# Side-chain swaps in a minibinder against profilin

The target is profilin: MSWQTYVDTNLVGTGTVTAAGIYDLQGNPWAYSAGFAAQVAEVAAVSGHFAAPSGLAATGATVAGVKYMFVRGEENADIYVKKGAEGVVFYRCNTCIIVGYHNDKIQPGQCSATVAKLGDFLKESGI

The starting minibinder is: SPNLRTLEQRAEYFLGRYQEIMKDRSARRRERALARLRADVRRAYPTREEAERGIRALDKYFN

Predicted complex (target, then binder):
Amino acid sequence: MSWQTYVDTNLVGTGTVTAAGIYDLQGNPWAYSAGFAAQVAEVAAVSGHFAAPSGLAATGATVAGVKYMFVRGEENADIYVKKGAEGVVFYRCNTCIIVGYHNDKIQPGQCSATVAKLGDFLKESGI
Amino acid sequence: SPNLRTLEQRAEYFLGRYQEIMKDRSARRRERALARLRADVRRAYPTREEAERGIRALDKYFN
């Protein structure tokens, strides 16, 4: 329940992330915002690319059934994929992944900053 | 008392407490509540080093 509140308050409730979730490294959810239909296998596939994010350039990433194109990624840190003016940030912590989707009303930098703020907190806490 | 055995449980619990404290409009009440929160962090974490790291992470997130 508490992780659900932080997804809804500290990610979506900021107005800088449209939908979000927090998942373990195998893609199983800890919590996700209402209607965010990212699937276990989709998150797991992206998780498998953190060691070499540029591998997503060949395939893209699918999130909630929607295919996004690879834009950038840092080894074992974050990955950003986009479809037009929409995009998805994946932020890797030690034991979990924060996923933030933004629609065309939100700039990529706004979404990524919000996700990284929570992600940095979790990593610094040992998560 | 809440179950604070894991890093995830501690992080979740204290992030929430800090967030509630920051809703108080009185700087003096916030200061006292944060002092209590930090004392509780020091008691809940396995080592002083981990507790101080947790306090710094909380402070950075909210300030």

All structures and outcomes described here are computed predictions, plausible but untested by experiment.

## 1. Alanine 11 to asparagine

Swapping alanine 11 to asparagine in the binder's first helix leaves predicted binding about the same. A methyl group gives way to a polar amide, but neither version can be placed on profilin with confidence, so there are no reliable contacts to compare. The starting design remains the baseline, the best design so far, on which the next swap is made.

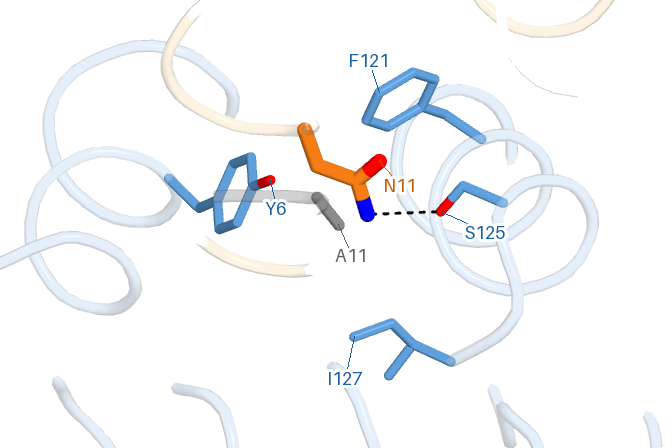
Binder alanine 11 (gray) to asparagine (orange), with profilin's Tyr6, Phe121, Ser125 and Ile127 in blue. In every panel, a dashed line is a polar contact in that particular model; the text counts only contacts that most of the models share.

## 2. Leucine 15 to lysine

With leucine 15 changed to lysine, a turn further along the same helix, the design ranks lower. Trading a hydrophobic side chain for a charged one may remove a surface useful for binding, although the binder's placement is too uncertain to confirm this. Leucine stays.

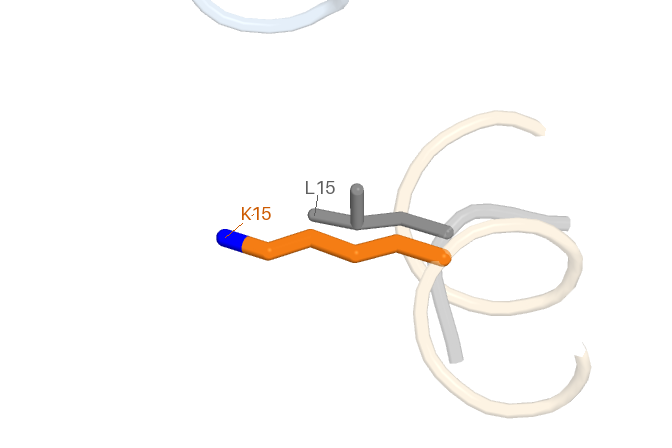
Binder leucine 15 to lysine, with the old binder laid onto the new pose and no profilin residue near enough to draw.

## 3. Alanine 57 to methionine

This round changes alanine 57 to methionine in the binder's third helix, and computed binding goes down. Methionine needs much more room than alanine, so crowding is a possible cause, but no dependable model of the complex is available to show it. The swap is dropped.

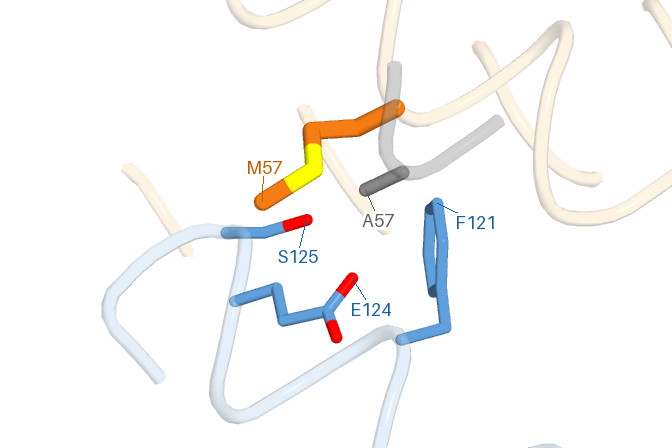
Binder alanine 57 to methionine, with profilin's Phe121, Glu124 and Ser125.

## 4. Glutamine 19 to valine

Changing glutamine 19 to valine in the binder's first helix decreases predicted affinity. Valine lacks glutamine's hydrogen-bonding amide and is less favorable in a helix. Either could matter, and with the binding arrangement unresolved, contacts cannot distinguish between them. Glutamine is retained.

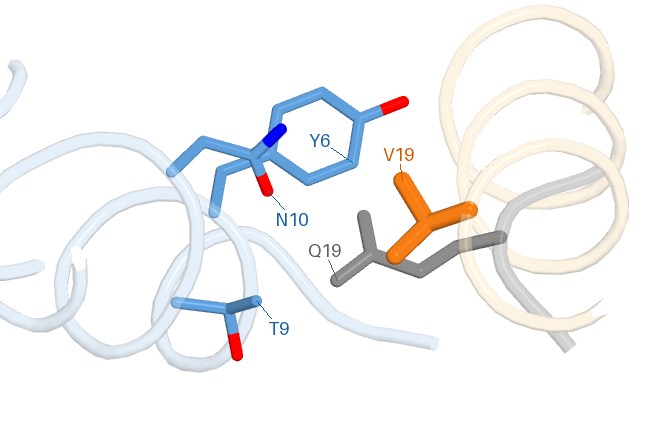
Binder glutamine 19 to valine, with profilin's Tyr6, Thr9 and Asn10.

## 5. Tyrosine 61 to leucine

The swap of tyrosine 61 to leucine, in the binder's third helix, comes out behind in the prediction. The position stays hydrophobic but loses its aromatic ring and hydroxyl, suggesting that at least one is useful. Neither design docks convincingly enough to say which, and the baseline is unchanged.

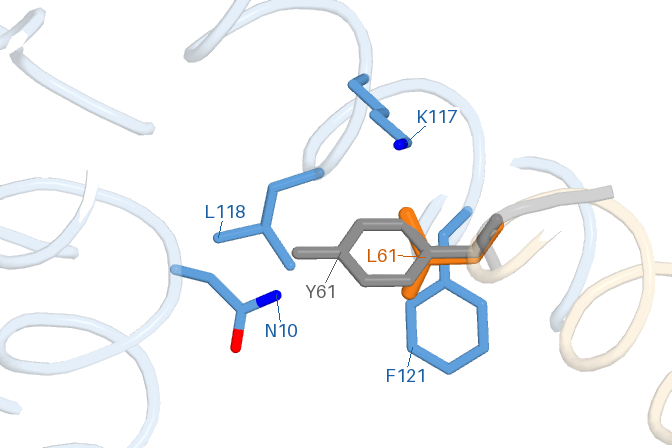
Binder tyrosine 61 to leucine, with profilin's Asn10, Lys117, Leu118 and Phe121.

## 6. Leucine 58 to isoleucine

Predicted binding is weaker when leucine 58 changes to isoleucine in the binder's third helix. The residues are the same size, but isoleucine branches closer to the backbone, which may suit the helix or its packing less well. There are no trustworthy contacts to explain the result, and leucine is kept.

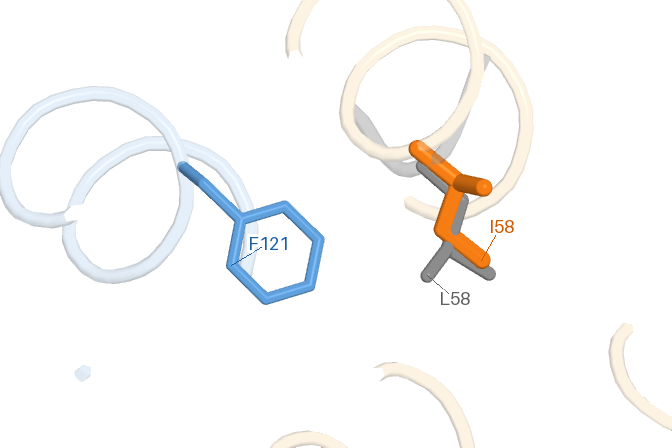
Binder leucine 58 to isoleucine, with profilin's Phe121.

## 7. Arginine 17 to proline

Swapping arginine 17 to proline gives a binder that ranks lower. Proline has no backbone amide hydrogen to donate, so it probably disturbs the first helix. This inference rests on general chemistry, since the complex remains poorly defined. The starting design is still the baseline.

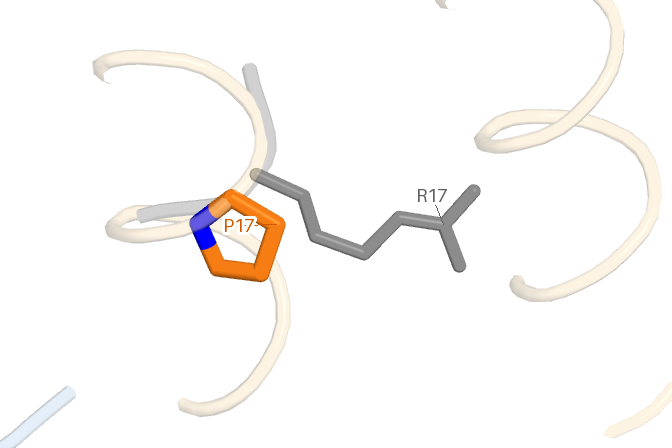
Binder arginine 17 to proline, with no profilin residue close enough to be shown.

## 8. Leucine 15 to phenylalanine

When leucine 15 changes to phenylalanine in the binder's first helix, predicted affinity increases sharply. The binder, which had no settled position with leucine, now docks with confidence. Its Phe15 lies against profilin's Met1, Tyr6, Asn10 and Phe121, bridging the target's N-terminal and C-terminal helices.

A broad, flat ring probably fills the space beside the target's aromatic side chains better than leucine can. Such a setting would also fit the poorer result for charged lysine in round 2. The Phe15 design becomes the baseline.

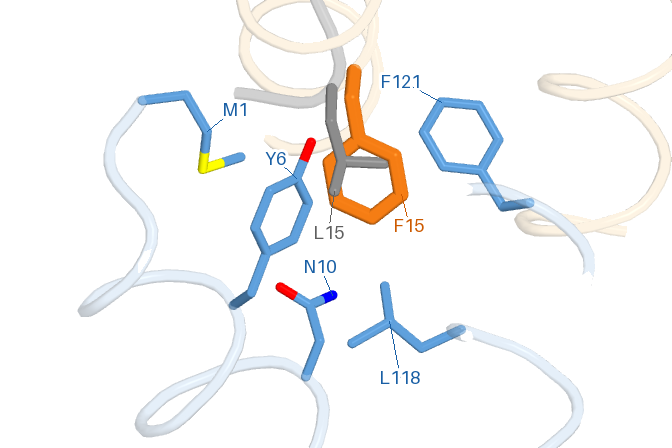
Binder leucine 15 to phenylalanine, with profilin's Met1, Tyr6, Asn10, Leu118 and Phe121.

## 9. Glutamate 12 to methionine

Changing glutamate 12 to methionine, also in the binder's first helix, makes computed binding go up. Glutamate rests only against profilin's Met1, whereas methionine keeps that contact and extends to Ser2, Trp3 and Tyr6. Its flexible, uncharged chain is likely a better partner for these aromatic rings than a carboxylate, which is costly to withdraw from water. Met12 joins Phe15 in the baseline.

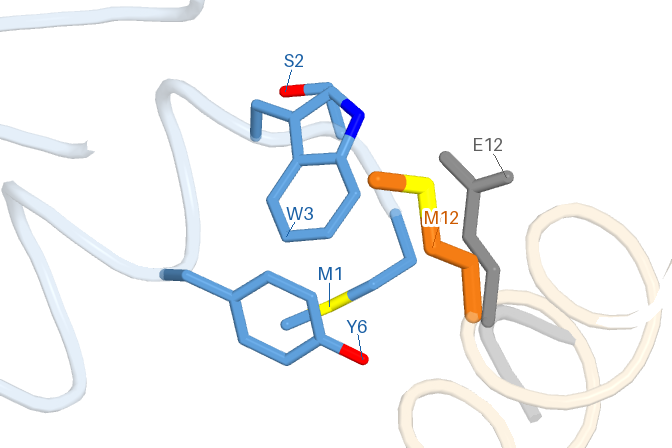
Binder glutamate 12 to methionine, with profilin's Met1, Ser2, Trp3 and Tyr6.

## 10. Tyrosine 61 to leucine on the current baseline

Tyrosine 61 to leucine, now made in the binder carrying Met12 and Phe15, ranks far lower. In the baseline, the tyrosine forms a hydrogen bond with profilin's Asn10 and a backbone hydrogen bond with Lys117, while nestling against Lys117, Leu118 and Phe121. Leucine preserves the packing but neither bond, and the binder's Gln19 also loses its hydrogen bond to the target's Asn10.

Elsewhere, binder Arg53 gains packing and a salt bridge with profilin's Glu124, and binder Lys60 meets profilin's Lys117. These additions apparently cannot make up for the lost ring and hydrogen bonds. Tyrosine stays.

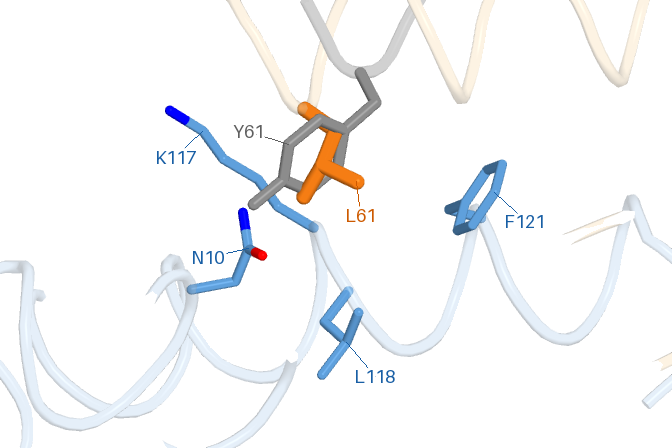
Binder tyrosine 61 to leucine, shown beside profilin's Asn10, Lys117, Leu118 and Phe121.

## 11. Tyrosine 61 to glutamate

With the binder's tyrosine 61 swapped to glutamate, predicted binding is much weaker. A negative charge might seem a good match for profilin's Lys117, yet the binder no longer has a well-defined position on the target. Glutamate presumably cannot replace the ring against profilin's hydrophobic Leu118 and Phe121. The swap is not kept.

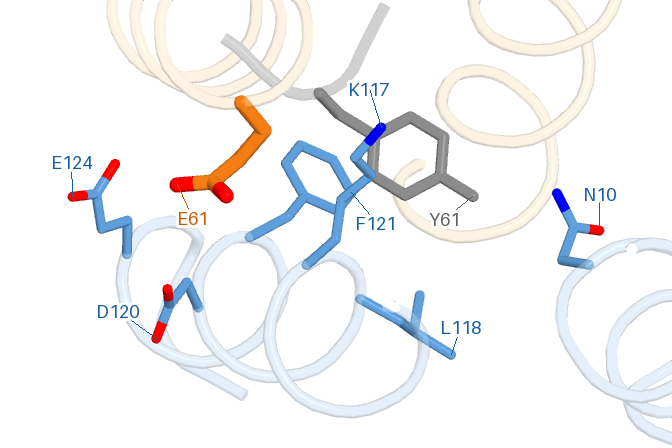
Binder tyrosine 61 to glutamate, with profilin's Asn10, Lys117, Leu118, Asp120, Phe121 and Glu124.

## 12. Glutamate 8 to leucine

Glutamate 8 to leucine, early in the binder's first helix, comes out behind in the prediction. Glutamate lies against profilin's Trp3, and leucine reaches Trp30, Leu122 and Ile127 as well. The binder also shifts, bringing its Leu7 onto the target's Ile127 and its Gln9 onto the target's Trp3 and Tyr6.

In that shift, binder Met12 loses contact with profilin's Met1 and Ser2, and binder Phe15 also parts from Met1. The added hydrophobic packing may therefore come at the expense of a better overall fit. Glutamate remains in the baseline.

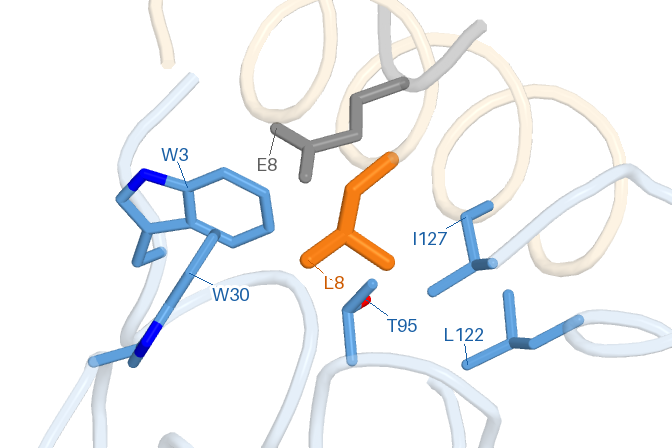
Binder glutamate 8 to leucine, with profilin's Trp3, Trp30, Thr95, Leu122 and Ile127.

## 13. Tyrosine 61 to aspartate

Swapping the binder's tyrosine 61 to aspartate sends computed binding down steeply. As with glutamate, the variant cannot be docked reliably. Aspartate is short and charged, and probably reproduces neither tyrosine's reach to profilin's Asn10 nor its cover over Leu118 and Phe121. Together with the leucine result, this suggests that the site favors an aromatic ring bearing a polar group. Tyrosine is retained.

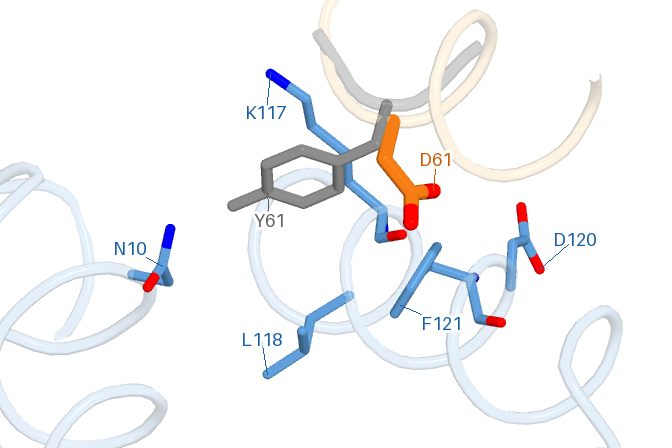
Binder tyrosine 61 to aspartate, with the variant laid onto the earlier design's pose beside profilin's Asn10, Lys117, Leu118, Asp120 and Phe121.

## 14. Alanine 11 to valine

This round changes alanine 11 to valine in the binder's first helix, and the design ranks higher. Alanine touches only profilin's Phe121, while valine also meets Ser125 and Ile127. Nearby, the binder's Leu7 gains contact with the same Ile127.

Valine's extra methyl groups seem to fill a small, largely hydrophobic space by the target's C-terminus. Polar asparagine brings no such benefit in round 1, although that comparison involves a binder without a settled interface. Val11 is carried forward with Met12 and Phe15.

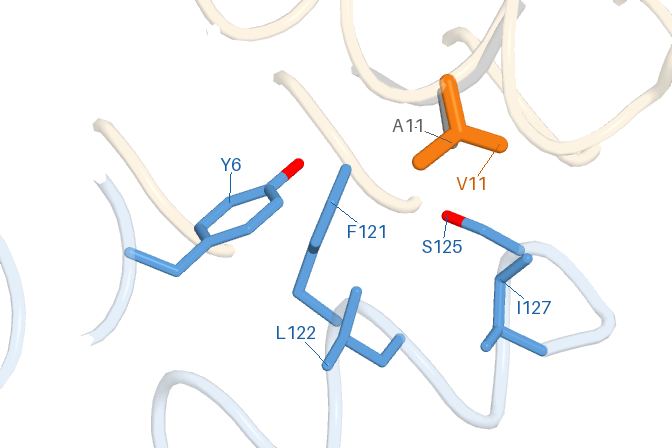
Binder alanine 11 to valine, with profilin's Tyr6, Phe121, Leu122, Ser125 and Ile127.

## 15. Lysine 60 to asparagine

Predicted affinity is essentially unchanged when lysine 60 is swapped to asparagine in the binder's third helix. Lysine forms a salt bridge with profilin's Glu124, which the shorter, neutral asparagine only grazes. The bridge appears to contribute little, as is common for charge pairs that compete with water. The baseline keeps lysine.

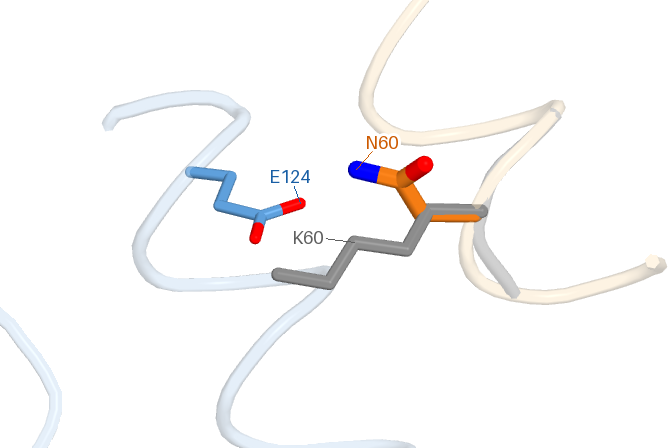
Binder lysine 60 to asparagine, with profilin's Glu124.

## 16. Leucine 7 to valine

Leucine 7 to valine, near the start of the binder's first helix, ranks about level with the baseline. Leucine leans on profilin's terminal Gly126 and Ile127, whereas valine reaches only Gly126. The lost contact seems dispensable, perhaps because the binder's Val11 also covers the target's Ile127. Leucine stays.

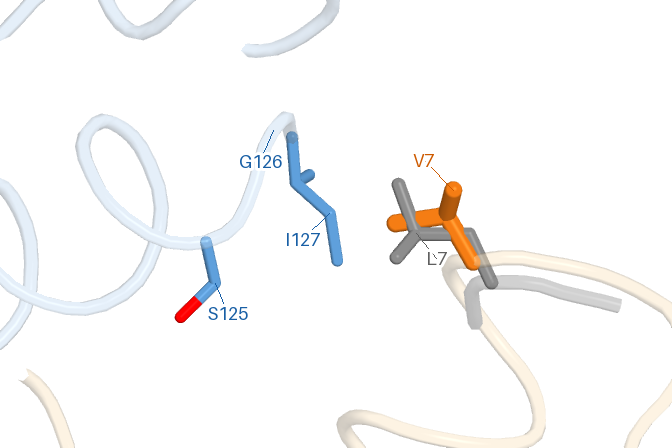
Binder leucine 7 to valine, with profilin's Ser125, Gly126 and Ile127.

## 17. Alanine 57 to threonine

Changing alanine 57 to threonine in the binder's third helix makes little difference to computed binding. Both residues sit against profilin's Phe121 and Glu124, so the added methyl and hydroxyl find no new partner. The position seems to accept a modest increase in size, while round 3 tentatively argues against a long side chain. Alanine is kept.

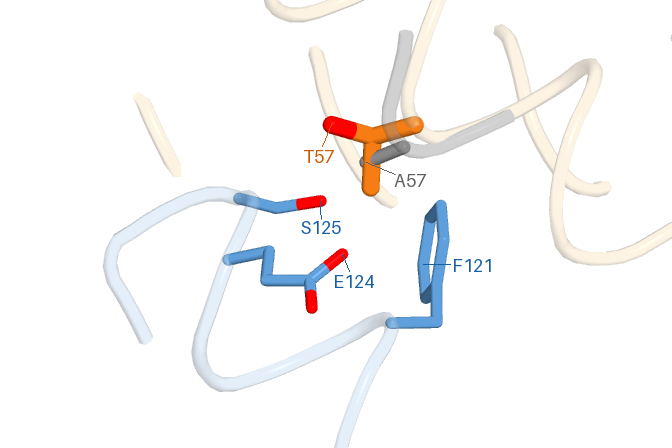
Binder alanine 57 to threonine, with profilin's Phe121, Glu124 and Ser125.

## 18. Methionine 12 to histidine

With the binder's methionine 12 changed to histidine, predicted binding holds about steady. Histidine keeps the packing against profilin's Met1, Trp3 and Tyr6, gives up Ser2 and adds a hydrogen bond to Tyr6. The gain and loss may balance. What both residues offer over glutamate appears to be a largely uncharged surface against the target's aromatic rings. Methionine remains.

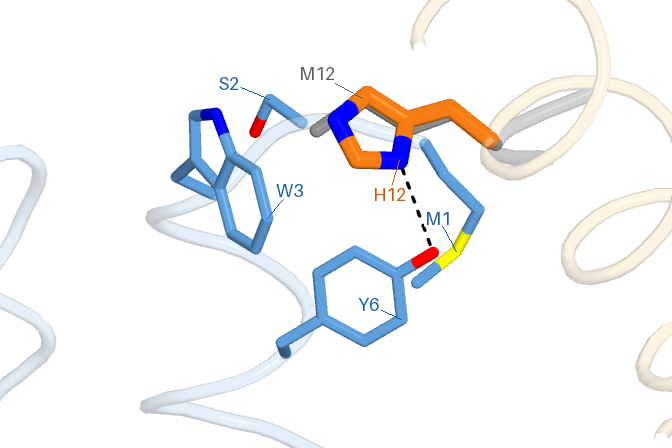
Binder methionine 12 to histidine, with profilin's Met1, Ser2, Trp3 and Tyr6.

## The resulting design and what profilin favors

The best design is the baseline set in round 14, which combines alanine 11 to valine, glutamate 12 to methionine and leucine 15 to phenylalanine. It ranks far higher than the start, and its interface is predicted with confidence.

Its sequence is: SPNLRTLEQRVMYFFGRYQEIMKDRSARRRERALARLRADVRRAYPTREEAERGIRALDKYFN

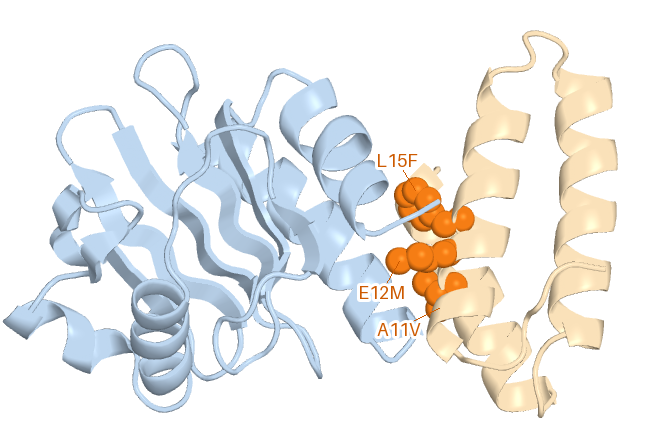
The whole final complex, with profilin in pale blue, the binder in pale orange and the side chains that differ from the start as orange spheres.

The predictions favor a binder that spans profilin's terminal helices and surrounds the target's Phe121, anchored by aromatic residues at binder positions 15 and 61. Phenylalanine at 15 packs against profilin's Tyr6 and Phe121. Tyrosine at 61 combines packing along the target's C-terminal helix with hydrogen bonds to Asn10 and Lys117. In support, binder position 11 favors a compact hydrophobic residue such as valine, and position 12 favors methionine or histidine against profilin's Trp3 and Tyr6.

Around this core, the binder's Glu8 and Gln19 form modelled hydrogen bonds to profilin's Trp3 and Asn10, respectively, and binder Leu58 adds packing against the target's Phe121. Binder positions 7, 57 and 60 are more permissive, accepting valine, threonine and asparagine in that order.

The predictions argue most strongly against leucine or an acidic residue at binder position 61. They also disfavor leucine at 8, which gains contacts but displaces the binder. On the less certain evidence of designs that never dock clearly, they further disfavor lysine at 15, proline at 17, valine at 19, methionine at 57 and isoleucine at 58.